Biochemist: The target is the DUF3194 domain-containing protein from Methanothermobacter: MKKLTKEDSDKIAKLLSTTIEKFIFSKISKKEIRDIDITIVLDYEKGLDVDISIELIPYESSKIEPEIVKEAINLAYKELDQHIQHLDAPP

The starting nanobody, numbered sequentially along its chain, is: EVQLVESGGGLVQPGGSLRLSCAASGGTFFTDRMGWFRQAPGKEREFVAAINGYRGSTAYADSVKGRFTISADNSKNTAYLQMNSLKPEDTAVYYCAKLFRTSVNDWGQGTLVTVSS

Folding the sequences together gives this model.
Amino acid sequence: MKKLTKEDSDKIAKLLSTTIEKFIFSKISKKEIRDIDITIVLDYEKGLDVDISIELIPYESSKIEPEIVKEAINLAYKELDQHIQHLDAPP
Amino acid sequence: EVQLVESGGGLVQPGGSLRLSCAASGGTFFTDRMGWFRQAPGKEREFVAAINGYRGSTAYADSVKGRFTISADNSKNTAYLQMNSLKPEDTAVYYCAKLFRTSVNDWGQGTLVTVSS
């Protein structure tokens, strides 16, 4: 099984973070969000595994549908699956 | 603001089965994993099982592997722990948790499982 390089890991983390941000901001105005913190960690010990967390802090007057954040995570994993197929090809 | 509500605990004889449920709601912190921990009287809380609700990957403590099965219904924000072939040493308060990596972000209140003749 091929291990990812540091550069591959950074590229994947950027791809997933961008996917998440783009989706969230396509559904939620930036004026409603005080802060968003996306954390992505890759683990290679038993093959590639990825952990995603998102903290979304709305302004006090804003209400944000949690389903939007969950869909963003789902889309990020979908992007990951497509990207991995290019990295796992045998030499 | 996150609420984790466990259910399904009870008294069962050795060799029996129970299914625990944990429903999560609320909060501003979204993680991709939920899990179960347990604490027996006089012991430290220990890891039992975890699942990534988006990818379906699972992890189990060696002591429960093959007997317990964790599953999730991400659309309901709910994790389940199917416990089969229960033993007296499985007696504990079982806690649901929301996880990121090895860290627990949120704990439930716990549900008691007693395995006794």

Structural biologist: Every structure and outcome here is a computed prediction, not a measurement.

Biochemist: What happens to binding if we mutate the binder's Arg33 to Leu?

Structural biologist: It is predicted to get much weaker. Arg33, in CDR1, forms salt bridges with the target's Asp49 and Asp51. Leucine cannot pair with these acids, which may be why no reliable complex emerges.

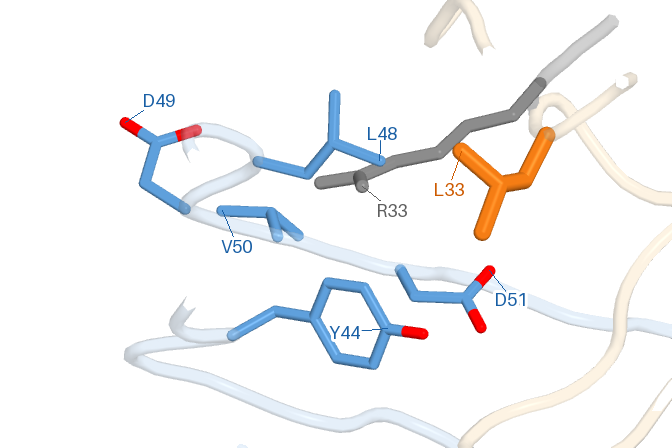
Arg33 to Leu near target Asp49 and Asp51, with the old side chain gray, the new one orange and target residues blue. In every panel, a dashed line is a polar contact in that particular model; the text follows the consensus of the predictions, so the two can differ.

Biochemist: Evaluate Asp32 to Asn in CDR1: better, worse or equivalent?

Structural biologist: Equivalent, as modelled, so we keep Asp32. Asparagine replaces a like-charge encounter with the target's Asp51 with a hydrogen bond. It still bonds to target Tyr77 but loses some contact with Ile52, so gains and losses may cancel.

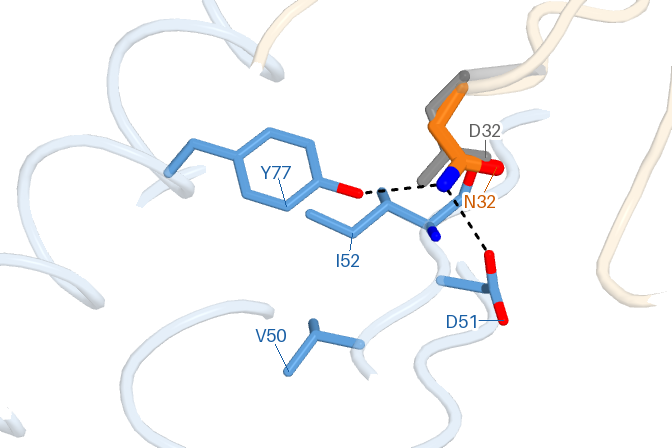
Asp32 to Asn beside target Asp51, Ile52 and Tyr77.

Biochemist: Will Phe29 to His, Phe30 to Tyr and Asp32 to Ser together make it bind worse?

Structural biologist: No, it is predicted to bind better, and we carry all three forward. His29 stays against the target's Glu55 but leaves Ser53. Tyr30 preserves the backbone bond to Ile54 and the packing against Pro66 and Val69. Neutral Ser32 hydrogen-bonds to Asp51 and Tyr77, though binder Arg33 loses its bridge to Asp49. No single mutation can take the credit.

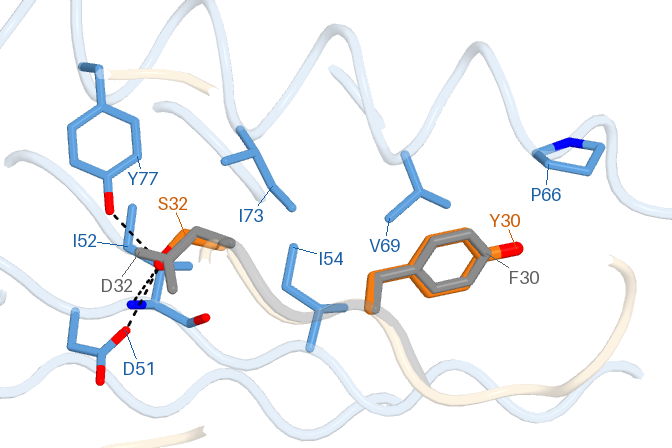
Phe30 to Tyr and Asp32 to Ser, with target Asp51, Ile54, Pro66, Val69 and Tyr77.

Biochemist: Briefly, what is the expected effect of Arg101 to Ala in CDR3?

Structural biologist: It is expected to diminish binding sharply. The backbone bond to the target's Asp51 survives, but contact with Val41 goes, and binder Tyr54 loses touch with target Lys70. Alanine is probably too short to cover Val41.

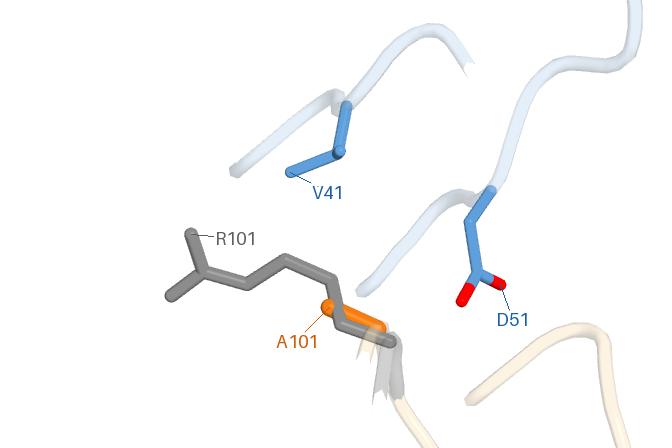
Arg101 to Ala near target Val41 and Asp51.

Biochemist: Does combining Ser32 to Asn, Tyr54 to Phe and Leu99 to Val weaken binding?

Structural biologist: Yes, severely in the prediction, leaving no dependable pose. In the best design so far, CDR2's Tyr54 lies along the target helix at Lys70, Ile73, Asn74 and Tyr77, while CDR3's Leu99 makes no steady contact. The lost hydroxyls at 32 and 54 might matter, but so might a reshaped CDR3.

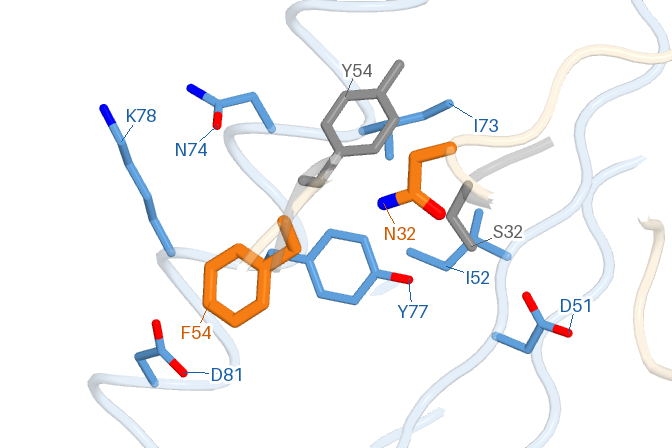
Tyr54 to Phe and Ser32 to Asn, overlaid on the earlier pose near target Asp51, Ile73 and Tyr77.

Biochemist: Is a variant with Ser32 to Phe, Leu99 to Asn and Phe100 to Tyr stronger or weaker than the best design so far?

Structural biologist: Much weaker, by prediction, with no convincing placement. Phe100 in CDR3 normally covers the target's strands at Thr39, Val41, Asp51, Ile52 and Ser53. An added hydroxyl may fit poorly there, or a ring may crowd Ser32's space.

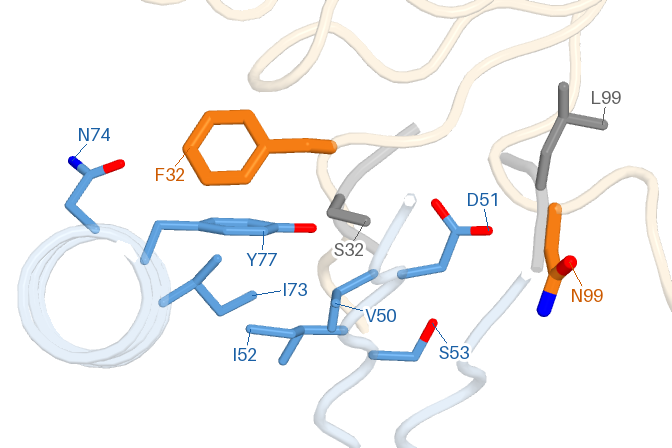
Ser32 to Phe and Leu99 to Asn, with target Asp51, Ile52 and Tyr77.

Biochemist: What happens with Tyr30 to Phe, Tyr54 to Arg and Arg101 to Tyr?

Structural biologist: Predicted binding falls steeply, and the pose becomes uncertain. Phe30 made the same contacts as Tyr30 in the starting design, so the other mutations are likelier culprits. Arg54, for instance, would put positive charge near the target's Lys70.

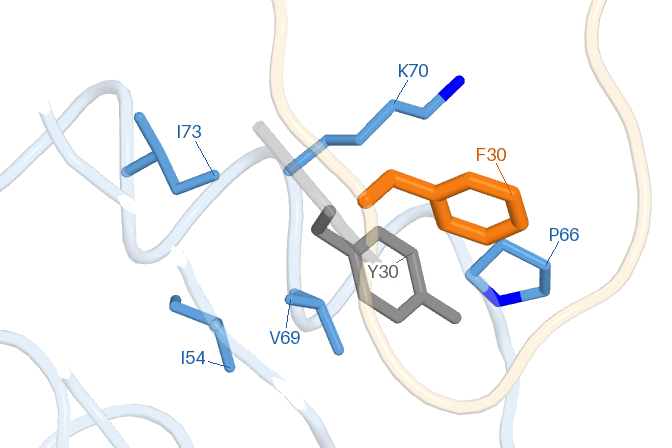
Tyr30 to Phe, overlaid on the earlier pose near target Ile54, Pro66 and Val69.

Biochemist: How do Arg33 to Asp, Leu99 to Arg and Phe100 to Thr compare: better, worse or equivalent?

Structural biologist: Far worse, as computed. Asp33 confronts the target's Asp51 with like charge where there was a salt bridge, and Arg99 only grazes that acid. Little Thr100 just brushes Asp51 and Ser53, and binder Arg101 loses its contacts too.

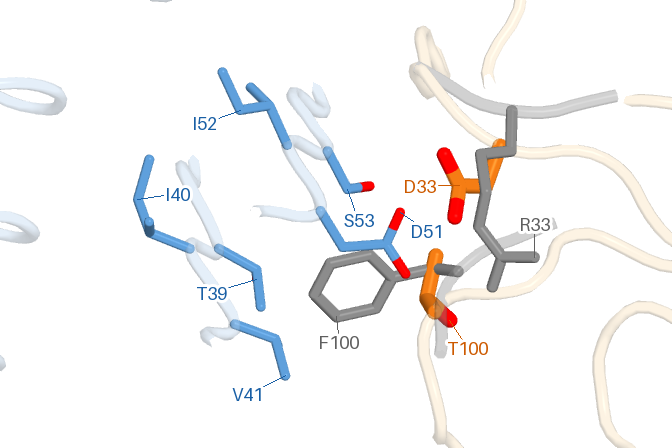
Phe100 to Thr and Arg33 to Asp, with target Thr39, Val41, Asp51 and Ser53.

Biochemist: Will Arg33 to Lys, Tyr54 to Lys and Phe100 to Pro bind worse?

Structural biologist: Yes, much worse in the model. Lys33 keeps the bridge to the target's Asp51, and Lys54 hydrogen-bonds to its Asn74. But Pro100 reaches only Thr39 and Asp51, and binder Arg101 disengages. Keeping the charge pair apparently cannot make up for the other changes, including both lost rings.

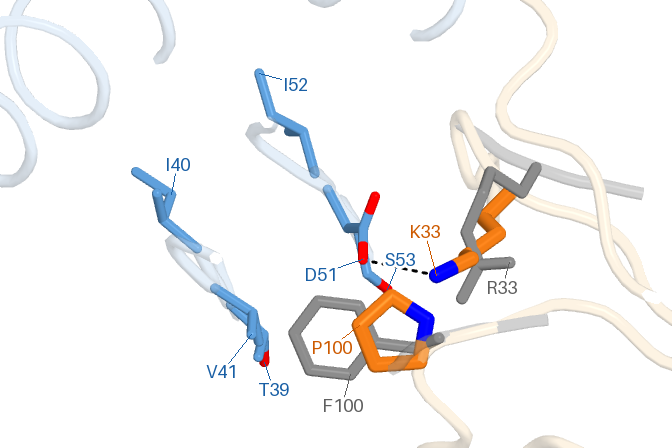
Phe100 to Pro and Arg33 to Lys near target Thr39, Val41 and Asp51.

Biochemist: In short, what should we expect from Gly53 to Pro in CDR2?

Structural biologist: It is expected to enhance binding, so we keep it. Neither residue steadily touches the target, so contacts don't explain the gain. Proline may stiffen the loop that presents the binder's Tyr54 and Arg55.

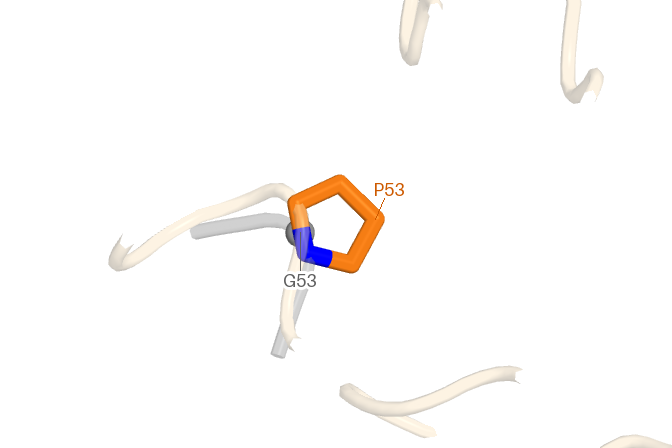
Gly53 to Pro, with no target residue close enough to draw.

Biochemist: Does the set Ser32 to Val, Arg101 to Asn and Asn105 to Val weaken binding?

Structural biologist: No, it is predicted to strengthen it, and this becomes the best design so far. Val32 trades serine's hydrogen bonds for hydrophobic contact with the target's Ile73. Asn101 retains the Val41 contact and the backbone bond to Asp51, so arginine's charge seems dispensable. Val105 in CDR3 has no steady partner, while binder Thr31 now meets target Ser53. The gain belongs to the set.

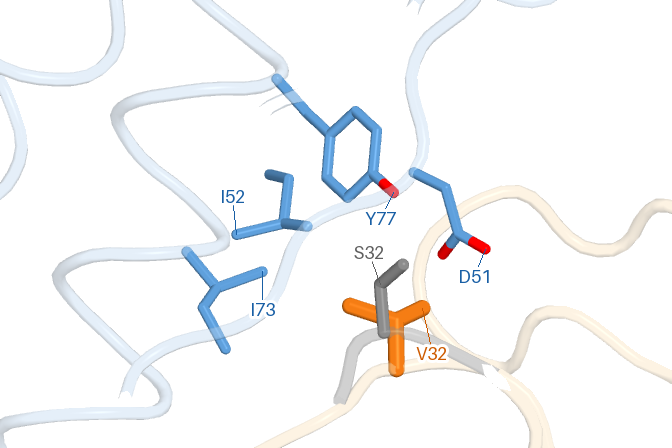
Ser32 to Val among target Asp51, Ile52, Ile73 and Tyr77.

Biochemist: Which describes Tyr30 to Arg, Val32 to Leu and Tyr54 to Arg: stronger or weaker?

Structural biologist: Far weaker, as predicted, with no settled binding mode. All three positions normally rest against the target's helical face, from Pro66 to Tyr77. Charged chains may replace those rings poorly, and leucine may be too long beside Ile73.

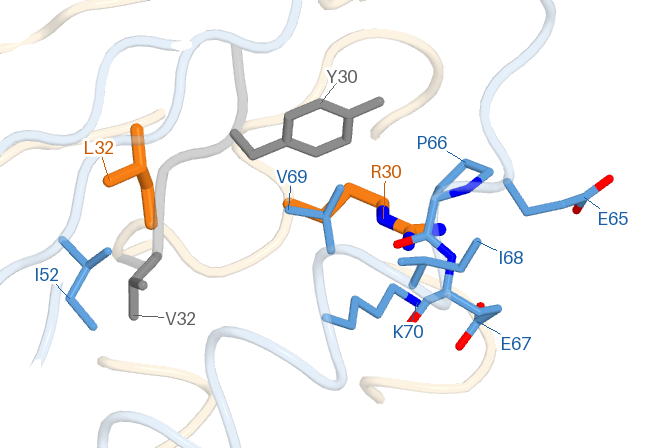
Tyr30 to Arg and Val32 to Leu, overlaid on the earlier pose near target Pro66, Val69 and Lys70.

Biochemist: What if we go with Arg33 to His, Tyr54 to Phe and Phe100 to His?

Structural biologist: Modelled binding drops heavily, and no trustworthy complex forms. Histidine is mostly neutral, so probably a poor partner for the target's Asp51, and it is more polar than Phe100 over Val41. Phe54's share cannot be separated out.

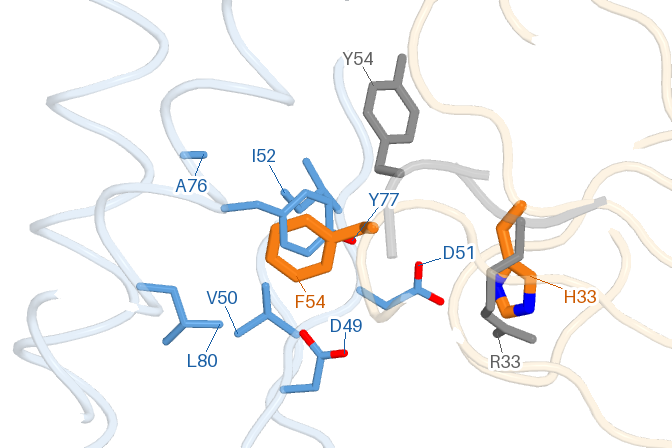
Tyr54 to Phe and Arg33 to His, overlaid on the earlier pose near target Asp51 and Tyr77.

Biochemist: Evaluate Val32 to Asp: better, worse or equivalent?

Structural biologist: A much worse binder, by prediction. Aspartate regains hydrogen bonds to the target's Ile52 and Tyr77, but abandons Ile73 and brings like charge close to Asp51. Binder Arg55 also loses its bridge to Asp49. Since Asn32 earlier matched Asp32, charge is probably only part of the cost, and lost hydrophobic packing may matter too.

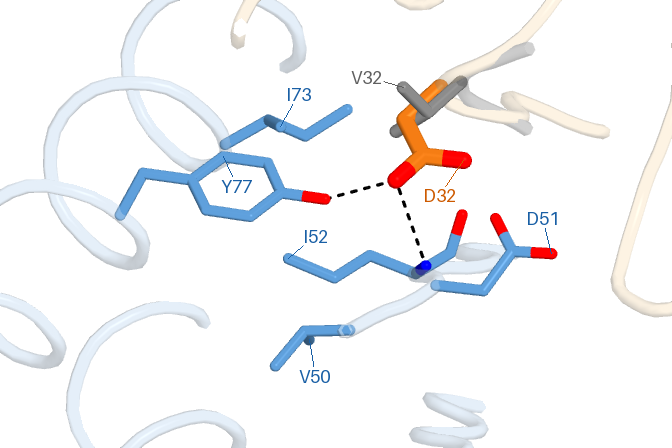
Val32 to Asp beside target Asp51, Ile52, Ile73 and Tyr77.

Biochemist: Are Thr31 to Asn, Tyr54 to Asn and Arg55 to Val going to bind worse?

Structural biologist: Yes, predicted binding is far worse, without a credible pose. Arg55 normally bridges the target's Asp49 and Asp81 and leans on Tyr77, and valine offers neither the charge nor the reach. The ring at 54 also goes, and Thr31's fit against target Ser53 may suffer.

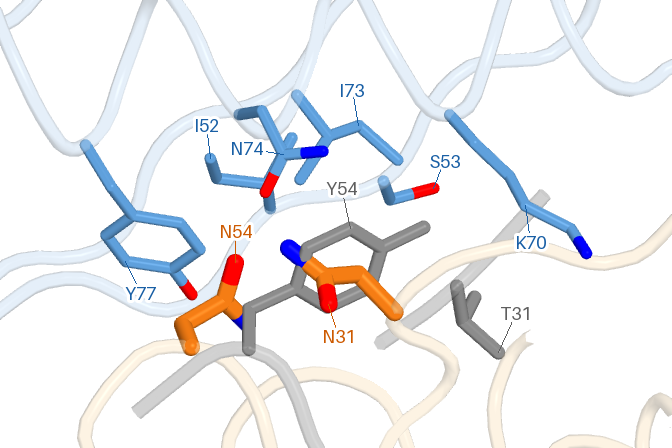
Tyr54 to Asn and Thr31 to Asn, overlaid on the earlier pose near target Ser53, Ile73 and Tyr77.

Biochemist: What is the expected effect of Thr28 to Phe, Val32 to Met and Arg33 to Met?

Structural biologist: They are expected to diminish binding greatly, and the docking is unresolved. Phenylalanine cannot make Thr28's side-chain hydrogen bond to the target's Glu55, and Met32 may crowd Ile73. Met33 removes the charge facing Asp51, echoing Leu33.

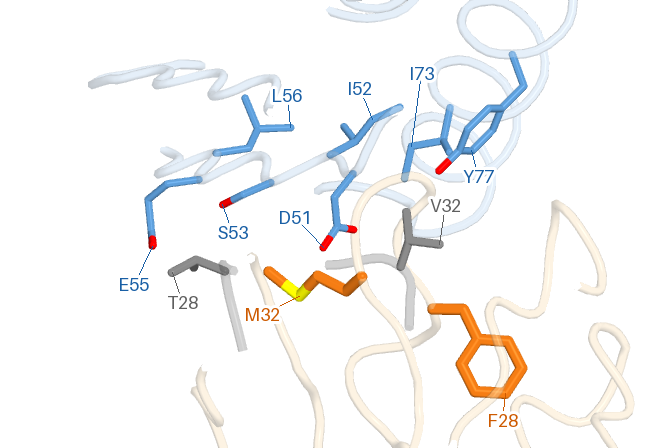
Val32 to Met and Thr28 to Phe, overlaid on the earlier pose near target Glu55, Leu56 and Ile73.

Biochemist: Do Tyr54 to Met, Arg55 to His and Phe100 to Leu weaken binding?

Structural biologist: Yes, greatly in the model. Met54 touches only Tyr77 on the target helix. His55 bonds to the backbone of target Val50 but forms no salt bridges. Leu100 keeps most of phenylalanine's contacts, so the CDR2 losses may weigh more.

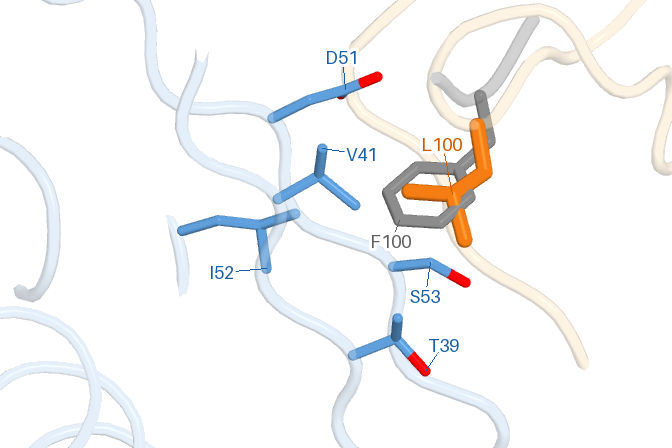
Phe100 to Leu against target Thr39, Val41, Asp51 and Ser53.

Biochemist: Which design comes out best overall?

Structural biologist: The one carrying His29, Tyr30, Val32, Pro53, Asn101 and Val105. It has a confident modelled interface and is predicted to bind far better than the start: EVQLVESGGGLVQPGGSLRLSCAASGGTHYTVRMGWFRQAPGKEREFVAAINPYRGSTAYADSVKGRFTISADNSKNTAYLQMNSLKPEDTAVYYCAKLFNTSVVDWGQGTLVTVSS

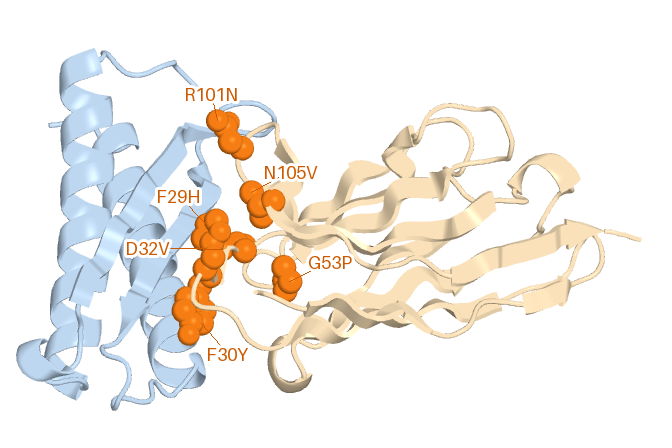
The final complex, target pale blue and binder pale orange, with side chains that differ from the start as orange spheres.

Biochemist: So what does this target want from a binder?

Structural biologist: The predictions favor a CDR1 whose backbone, at 28 and 30, bonds to the target strand at Leu56 and Ile54. Around it, they favor aromatic rings: one at 30 against target Pro66 and Val69, Tyr54 along the helix, and Phe100 across the strands. The target's acids suit positive partners, with Arg33 meeting Asp51 and Arg55 meeting Asp49 and Asp81. Position 32 does best small and neutral, with valine against target Ile73, position 101 should reach target Val41, and proline suits 53.

They disfavor leucine at 33, alanine at 101 and aspartate in place of Val32. Enlarging 32 or replacing Arg55, Tyr54 or Phe100 also looks risky, though that evidence comes only from combined mutations.